Interviewer: A histidine sits at the end of a strand in Pseudomonas CsgC, a curli assembly protein, and our starting nanobody is modelled against it and the neighboring strands.

The target sequence is MIDVSQLSLSIDAQRHGEAVLIRPQLQSPTPLTLQYRMTVRQSSASGTSSINQSGDLQSGAAGSLVTLSMPSGASCQVHLQVFQDDKLLKEADSDCE

The starting nanobody is QVQLQESGGGLVQAGGSLRLSCTTSGRLSDNYLLSWFRQAPGEEREFVGAIILEVDETYYADSVKGRFTISRDNAKNTFYLQMNSLKTEDTAVYYCAAVLADSVFNAKRDYYWGQGTQVTVSS

The predicted pose of the binder on its target:
């Protein structure tokens, strides 16, 4: 049984020019791997778009990278969920700033 | 420590083409982002475009989309900026840069910069 209170789930979002790089991050006192889903929604005056990524996320390791172009005036919201045996354990939200 | 050297700058007529090269001091790991910036006199340094090595994807400023292309040759530790349909507004010193885009190893996001190469577009 995983002690969810000891998990640290976060989103690393970096902006470099008009490129935005986003990684899920998981920390745990005991090494573990969880399934994750990450949704990135970009909104601007011209509309919205989304990117969905899923897979395995190892504690203490760099997560898989999501990239997007972020023009001036756009906003970006990230939602991250981790699962064990299809049960949601923890979630996090971030902007892309 | 990453060292970068630009080459290929010069004088070109408007509507012409030029290819800049940026050679790195060694093979960079895939978690680097490589980019081009430019700076006209009296202005701040402006993003031109980037390649994200991990996913081999390129991004461009709106002012250069459709005209400029970034590519790389891993065997030569070199990445390129192909500039087509040049305008006088493209006149600037062009810098290549590299940043380790991994917050575990580079929390400050410090860039490594080349010395720059001058591009002059005449009308």
């Amino acid at each position: 049984m995983i002690d969810v209170s000891q998990l640290s789930l976060s989103i690393d979002a970096q902006r470099h020019g008009e490129a935005v790089l986003i990684r899920p991050q998981l920390q745990s006192p005991t090494p573990l791997t969880l399934q994750y889903r990450m949704t990135v929604r970009q909104s601007s005056a011209s509309g919205t778009s989304s990117i969905n990524q899923s897979g395995d996320l190892q504690s203490g390791a760099a997560g898989s990278l999501v990239t997007l172009s972020m023009p001036s005036g756009a906003s970006c919201q990230v939602h991250l969920q981790v699962f064990q045996d299809d049960k949601l354990l923890k979630e996090a939200d971030s902007d892309c700033e | 420590q990453v060292q970068l050297q630009e080459s290929g700058g010069g004088l070109v007529q408007a509507g012409g083409s030029l290819r800049l090269s940026c050679t790195t001091s060694g093979r960079l790991s895939d978690n680097y982002l490589l980019s081009w910036f430019r700076q006209a006199p009296g202005e701040e340094r402006e993003f031109v475009g980037a390649i994200i090595l991990e996913v081999d994807e390129t991004y461009y400023a709106d002012s250069v989309k459709g005209r400029f292309t970034i590519s790389r040759d891993n065997a030569k530790n070199t990445f390129y900026l192909q500039m087509n349909s040049l305008k006088t507004e493209d006149t600037a010193v062009y810098y290549c840069a590299a940043v380790l885009a991994d917050s575990v190893f580079n929390a400050k996001r410090d860039y490594y910069w080349g010395q720059g190469t001058q591009v002059t577009v005449s009308s």

How do the two meet?

Designer: That histidine, the target's His16, touches the binder's Leu33 in CDR1 and Val99 and Tyr111 in CDR3. CDR2 lies across the target's Leu21, Leu65 and Thr67. All structures and binding changes here are computed predictions, not laboratory measurements. Numbering runs sequentially along each chain rather than by an antibody scheme. Every change is to the binder, and each variant is built on and compared with the reference, the best design so far.

Interviewer: The binder's Tyr111 hydrogen-bonds to the target's His16. What does Y111Q do?

Designer: Predicted affinity is about the same, so the start remains the reference. Gln111 only grazes the histidine, while the binder's Ser35 gains a hydrogen bond to it and Phe37 settles against it. Those contacts may make up for the tyrosine.

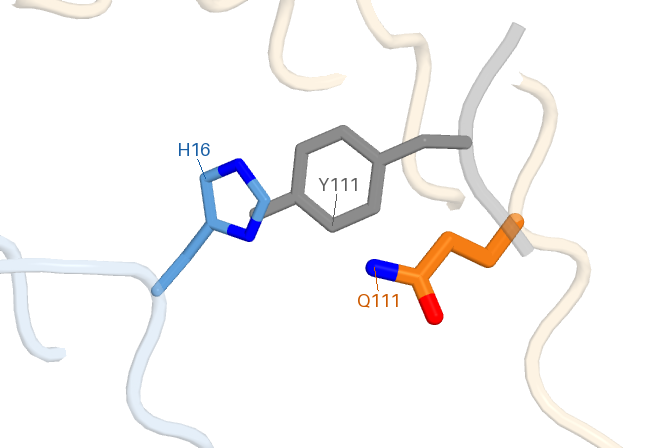
Y111Q is shown beside the target's His16, with the old side chain gray, the new one orange and target residues blue. Here and below, any dashes link polar atoms that lie close in one sampled model; a bond that most other predictions lack is treated as absent in the text.

Interviewer: In I52H+V99S, the isoleucine being replaced rests on the target's Leu21 and Thr67, and the valine on its His16. What happens?

Designer: Predicted affinity is lower, and the reference stays. The binder cannot be placed reliably, so its new contacts are unknown. Making two nonpolar contact residues polar plausibly costs packing, but neither change can be singled out.

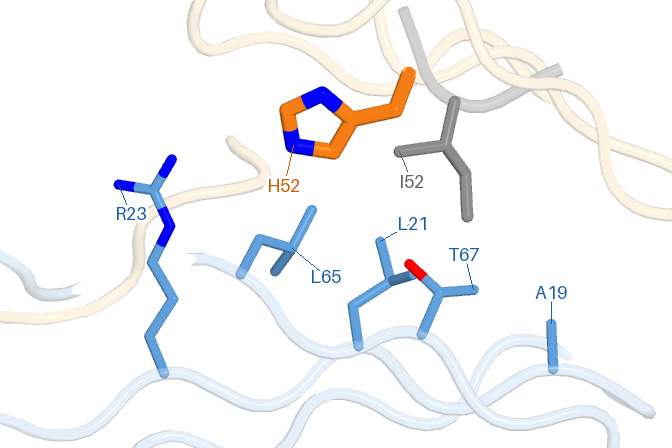
I52H is shown among the target's Ala19, Leu21, Arg23, Leu65 and Thr67.

Interviewer: What about A101I+D102E? The binder's Ala101 just brushes the target's Gln14, His16, Leu21 and Arg23, and Asp102 skims the target's Gln14 and Ala62.

Designer: This pair has higher predicted affinity and becomes the reference. Ile101 lies against the target's Leu21, and its backbone hydrogen-bonds to Gln14, while Glu102 finds no lasting partner. A larger nonpolar side chain may fill space that alanine leaves open, though the two changes are not separated here.

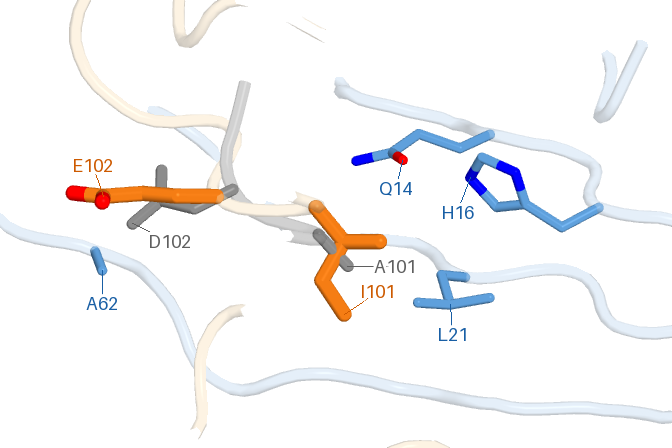
A101I+D102E appears with the target's Gln14, His16, Leu21 and Ala62.

Interviewer: E57Q+Y111F alters two hydrogen-bonding residues: Glu57 bonds to the target's Thr67, and Tyr111 both bonds to and leans on its His16. How does it compare?

Designer: It comes out about level in predicted affinity and is not kept. Gln57 retains the bond and Phe111 the packing. The binder shifts, gaining contacts from its Ser35 and Phe37 to the histidine but losing, among others, the salt bridge from its Glu54 to the target's Arg23. Gains and losses may cancel.

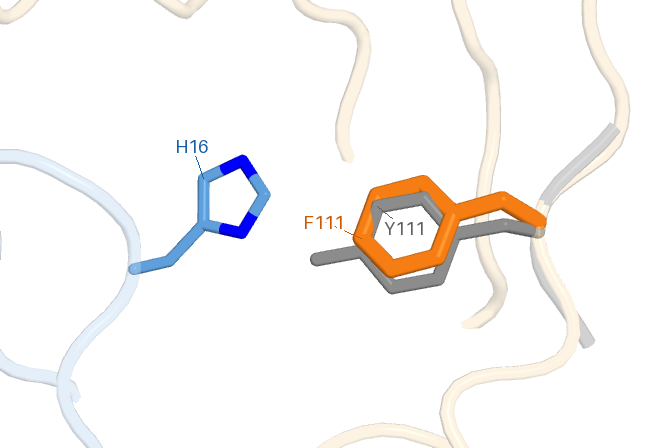
Y111F is shown by the target's His16, with the old binder laid onto the new pose.

Interviewer: And L33I+E57N? Leu33 touches the target's His16 and Leu21, and Glu57 still has its bond to the target's Thr67.

Designer: Predicted affinity is higher, and both changes carry forward. Ile33 keeps only the histidine contact, and Asn57 hardly reaches the threonine. The binder repositions, its Tyr59 now hydrogen-bonding to the target's His16 instead of Thr67, and its Glu54 losing the salt bridge. The changed residues touch less than before, so their contacts do not explain the gain.

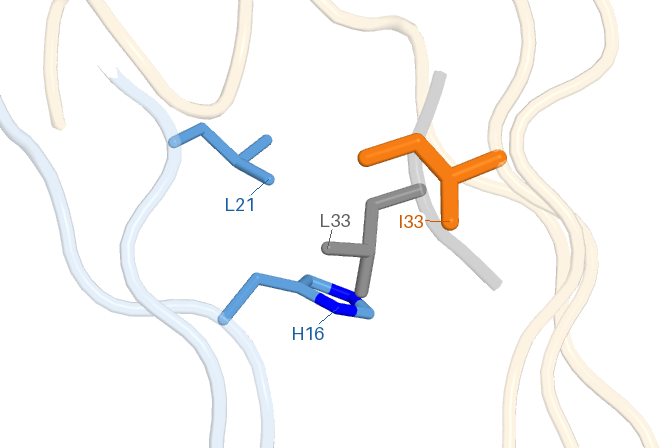
L33I is drawn next to the target's His16 and Leu21.

Interviewer: In this reference, the binder's Arg109 hydrogen-bonds to the target's Gln14 and the backbone of its Arg15. What follows from R109N?

Designer: Little changes in predicted affinity, and arginine stays. The shorter Asn109 makes no persistent contact, while the binder's Asn57 picks up a bond to the target's Thr67. Perhaps the arginine's bonds add little because water can satisfy the same groups.

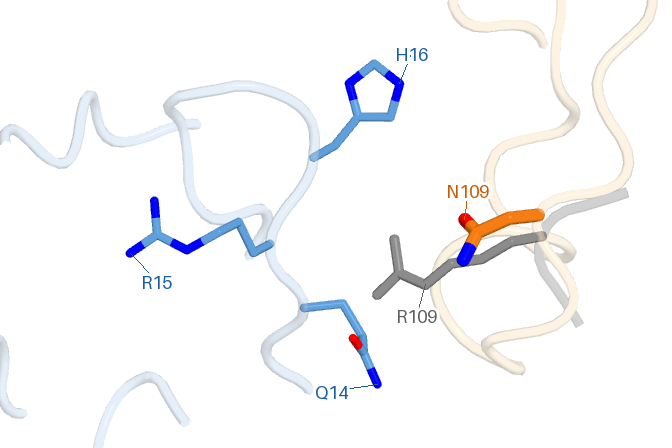
R109N is shown with the target's Gln14, Arg15 and His16.

Interviewer: The binder's Phe105 lies against the target's Asp12, Ala13, Gln14, Leu21, Arg23 and Leu65. How does F105N fare?

Designer: Its predicted affinity is far lower, so it is dropped. Asn105 has no stable hold on the target, and the return of the binder's Glu54 salt bridge does not compensate. A small amide probably cannot cover the leucines and the carbon stretches of polar side chains as a broad ring does.

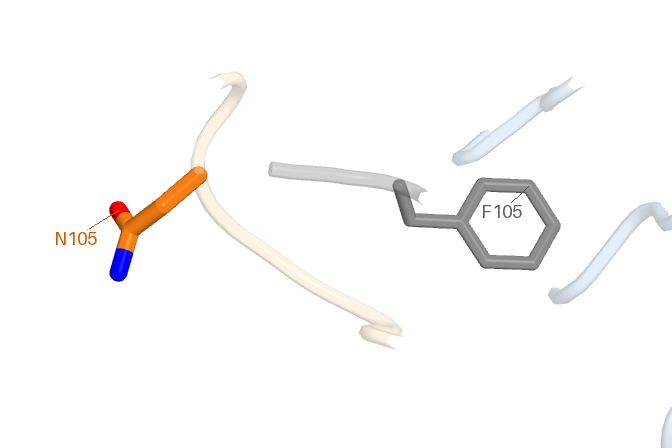
F105N is shown with the old binder laid onto the new pose and no target residue near enough to draw.

Interviewer: F105R replaces the same ring, on the same patch, with a long, charged side chain. What is the result?

Designer: Again predicted affinity is much lower, and phenylalanine stays. Arg105 contacts the target's Asp12 and Gln14, with a salt bridge to the first and a backbone hydrogen bond to the second. It no longer covers the target's Leu21 or Leu65, which suggests that charge pairing cannot replace the nonpolar contact.

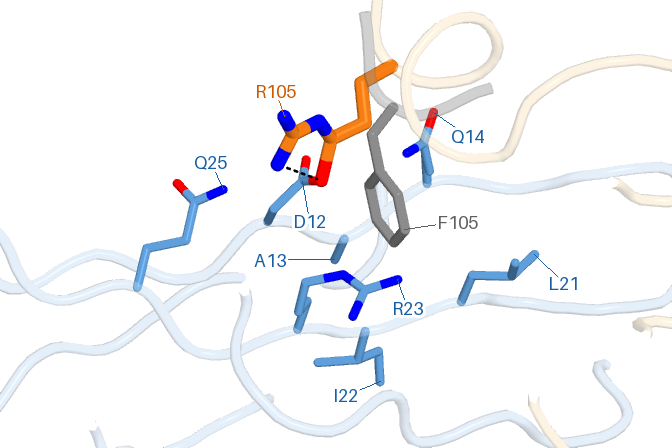
F105R appears among target residues including Asp12, Gln14, Leu21 and Arg23.

Interviewer: E102D+F105Q changes that ring along with Glu102, which in this reference forms a salt bridge with the target's Arg23. Where does it land?

Designer: Far lower in predicted affinity, leaving the reference in place. Gln105 only skims the target's Gln14, and Asp102 sits near the like charge of the target's Asp12. Losing the ring fits the other variants at 105, though repulsion could contribute too.

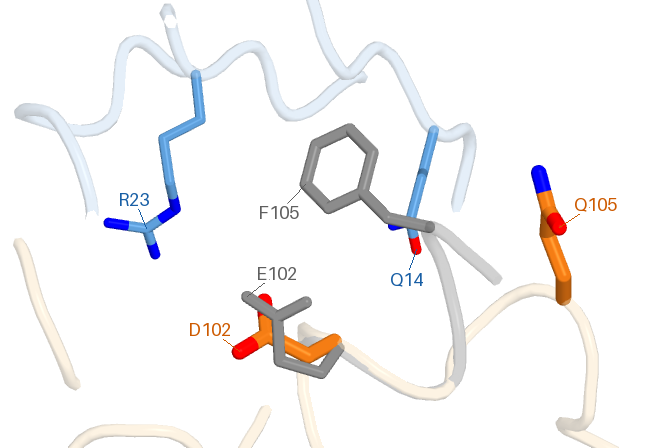
E102D+F105Q is shown near the target's Gln14 and Arg23, with the old binder laid onto the new pose.

Interviewer: The binder's Ser35 lightly touches the target's His16, and Val104 rests against it. What does S35E+V104L give?

Designer: It gives lower predicted affinity and is set aside. Both new side chains contact the histidine, and Glu35 hydrogen-bonds to it. However, the binder's Ile33 loses that histidine and its Phe47 loses the target's Gly17, while CDR2 contacts rearrange. Two larger residues may crowd this spot and displace their neighbors.

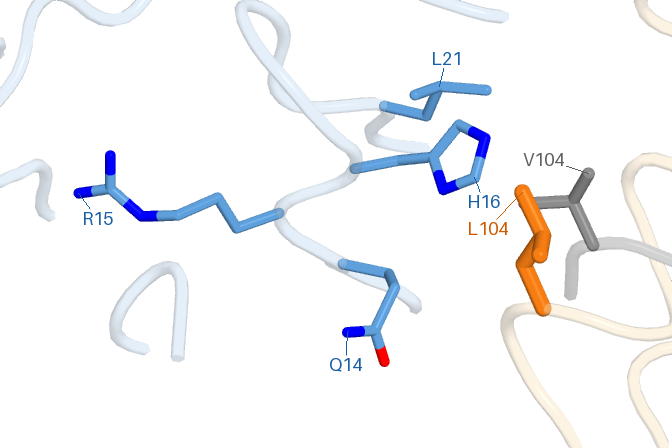
V104L is drawn with the target's Gln14, Arg15, His16 and Leu21.

Interviewer: Take S35R+E102D, starting from that same light serine contact and Glu102's bridge to the target's Arg23. What is predicted?

Designer: Predicted affinity is far lower, and neither change is kept. No dependable binding geometry emerges, so any reason is tentative. Arginine may be too bulky beside the target's His16, but the shortened acid could also matter.

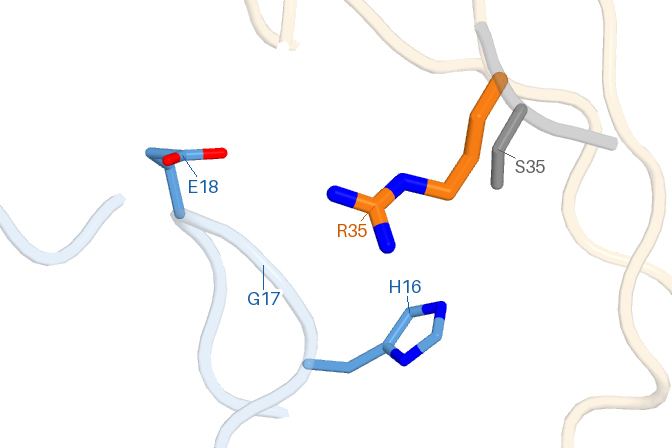
S35R is shown by the target's His16, Gly17 and Glu18.

Interviewer: The binder's Tyr59 hydrogen-bonds to the side chain and backbone of the target's His16, and lies against that residue, Ala19 and Thr67. What about Y59H?

Designer: With histidine, predicted affinity is higher, making this the reference. His59 sits against the target's Ala19, Thr67 and Leu68, and hydrogen-bonds to Thr67 and to both the side chain and backbone of Ser69. Its compact ring, able to donate and accept hydrogen bonds, seems to suit this hydroxyl-bearing strand. The binder's Ser35 also bonds to the target's His16, and the Glu54 salt bridge returns.

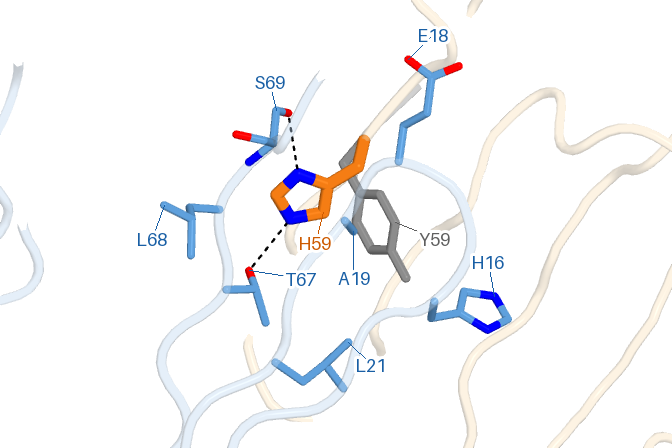
Y59H appears among target residues including His16, Ala19, Thr67, Leu68 and Ser69.

Interviewer: Ile33 now touches the target's His16 and Leu21. What happens with I33L, which restores the starting residue?

Designer: Predicted affinity is essentially unchanged, so isoleucine remains. Leu33 touches only the histidine, which the binder's Phe47 now also reaches. Either isomer seems adequate. That hints at a role for Asn57 in the earlier paired gain, but the background has changed since.

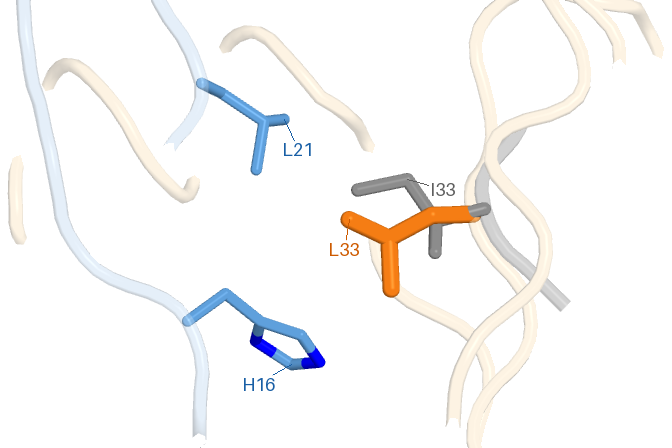
I33L is shown beside the target's His16 and Leu21.

Interviewer: In N57T+I101W, the outgoing asparagine hydrogen-bonds to the target's Thr67 and the isoleucine leans on its Leu21. How does the pair do?

Designer: Predicted affinity ends up far lower, and the reference holds. Thr57 keeps the bond, and Trp101 reaches the target's Gln14 and Leu21, but the binder's Val104 and Phe105 both lose that glutamine. Phe105 also leaves the target's Asp12. Tryptophan may crowd its own loop, although its effect is not isolated.

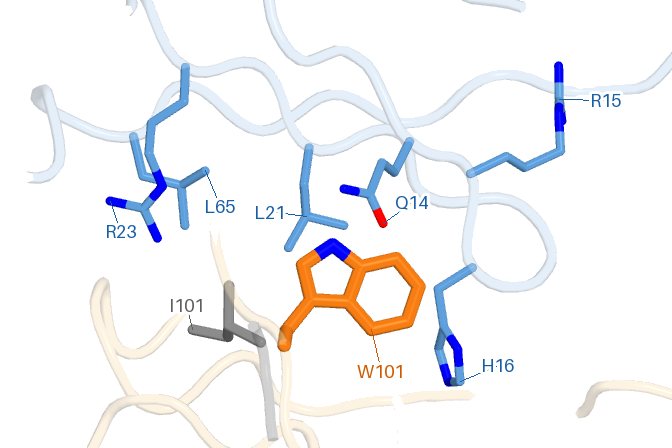
I101W is drawn among target residues including Gln14, His16, Leu21 and Arg23.

Interviewer: And I33P, at the isoleucine that meets the target's His16 and Leu21?

Designer: Proline gives much lower predicted affinity and is not adopted. It touches both residues, but the binder shifts, so its Ile101 loses the target's Leu21 and its Val104 loses the target's Gln14. Since leucine is tolerated, the likely problem is proline's constrained backbone and missing amide hydrogen.

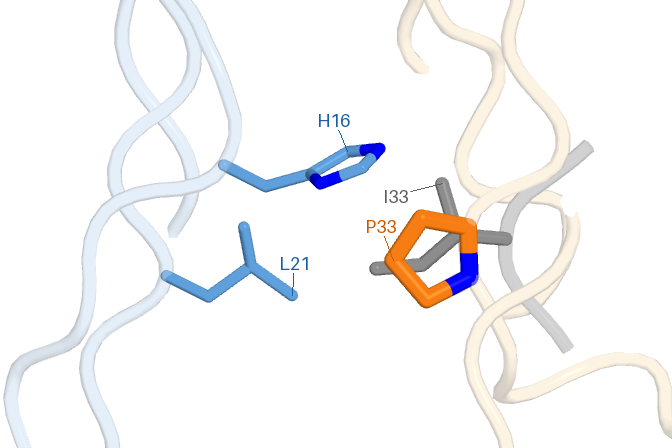
I33P appears next to the target's His16 and Leu21.

Interviewer: The binder's Glu54 pairs with the target's Arg23 and touches its Leu65, while Val99 now only grazes the target's His16. What comes of E54Q+V99N?

Designer: There is no clear difference in predicted affinity, and the reference stands. Gln54 loses the salt bridge and scarcely meets the leucine, and Asn99 stays at the histidine's fringe. The bridge appears dispensable, consistent with its coming and going in earlier variants.

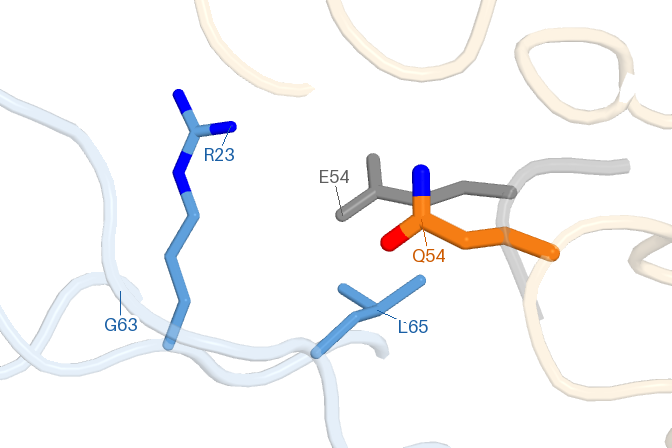
E54Q is shown with the target's Arg23, Gly63 and Leu65.

Interviewer: E54W+V55F replaces that glutamate and its neighbor Val55, which also rests on the target's Leu65. What do the predictions say?

Designer: They put affinity far lower, so both changes are discarded. Trp54 finds no consistent contact, while Phe55 covers the target's Leu65 and Thr67. The binder's Ile52 loses the target's Leu21, so the added bulk may keep CDR2 from seating closely.

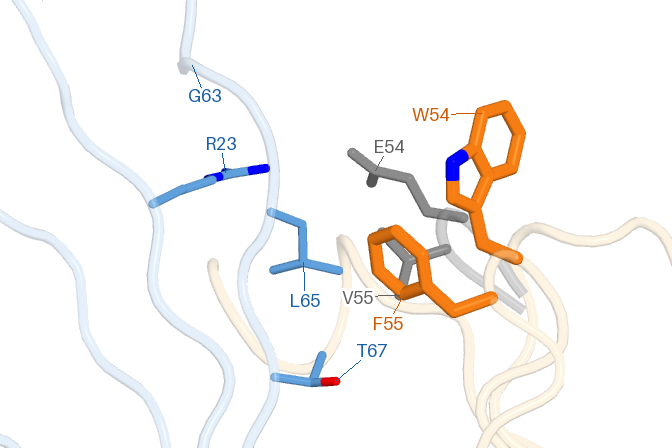
E54W+V55F is drawn near the target's Arg23, Gly63, Leu65 and Thr67.

Interviewer: What about I52Y+E54Y? Ile52 sits on the target's Leu21 and Thr67, and Glu54 again starts against the target's Arg23 and Leu65.

Designer: This variant is also far lower in predicted affinity and is not kept. Tyr52 retains both contacts and adds packing and hydrogen bonds with the target's His16, while Tyr54 just brushes Leu65. But the binder's Ser35 loses its histidine bond, and its Ile33 and Ile101 both come off the target's Leu21. The new contacts may come at the expense of better ones.

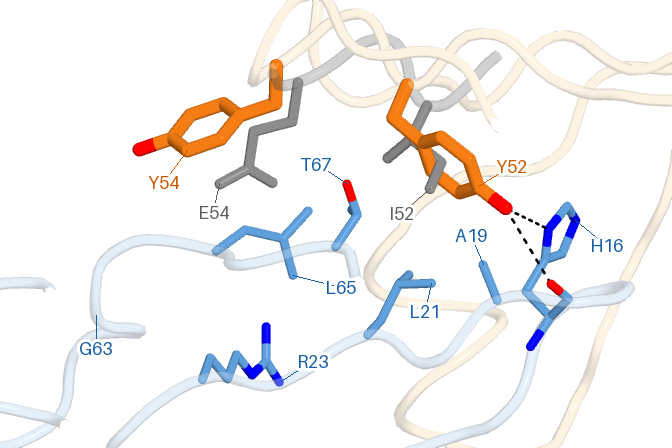
I52Y+E54Y appears among target residues including His16, Leu21, Arg23, Leu65 and Thr67.

Interviewer: Which design is best overall?

Designer: The one carrying L33I+E57N+Y59H+A101I+D102E. Its predicted affinity is far higher than the start's, and its interface is modelled with confidence.

Its sequence is QVQLQESGGGLVQAGGSLRLSCTTSGRLSDNYILSWFRQAPGEEREFVGAIILEVDNTHYADSVKGRFTISRDNAKNTFYLQMNSLKTEDTAVYYCAAVLIESVFNAKRDYYWGQGTQVTVSS

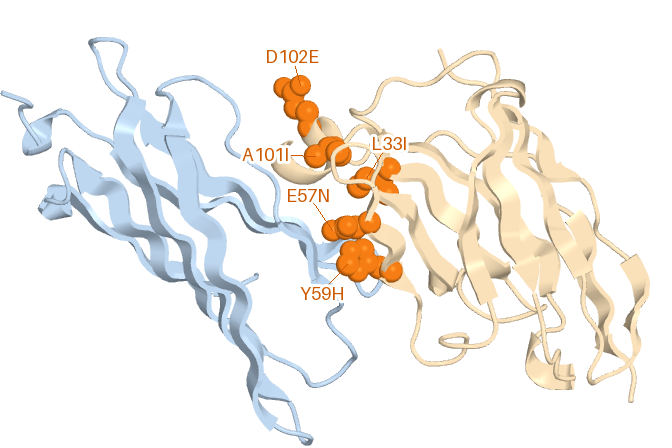
The whole final complex is shown with the target pale blue, the binder pale orange and side chains that differ from the start as orange spheres.

Interviewer: So what does this target want from a binder?

Designer: The predictions favor nonpolar cover around the target's Leu21. The clearest case is the binder's Phe105, where every polar replacement tried goes with a large loss. Isoleucines at 52 and 101 share that patch, though their evidence comes from paired changes, and either isoleucine or leucine serves at 33. Along the target's Thr67 and Ser69, the predictions favor compact hydrogen-bonding residues: histidine at 59 and, less certainly, asparagine at 57. Beside the target's His16, a small residue at 35 seems preferable.

Binder positions 109 and 111 tolerate the replacements tried, and 54 need not be charged. The predictions argue against proline at 33 and, from paired changes, against long charged residues at 35 or large aromatics at 52, 54, 55 and 101. Added bulk often makes new contacts on this surface while its neighbors lose theirs.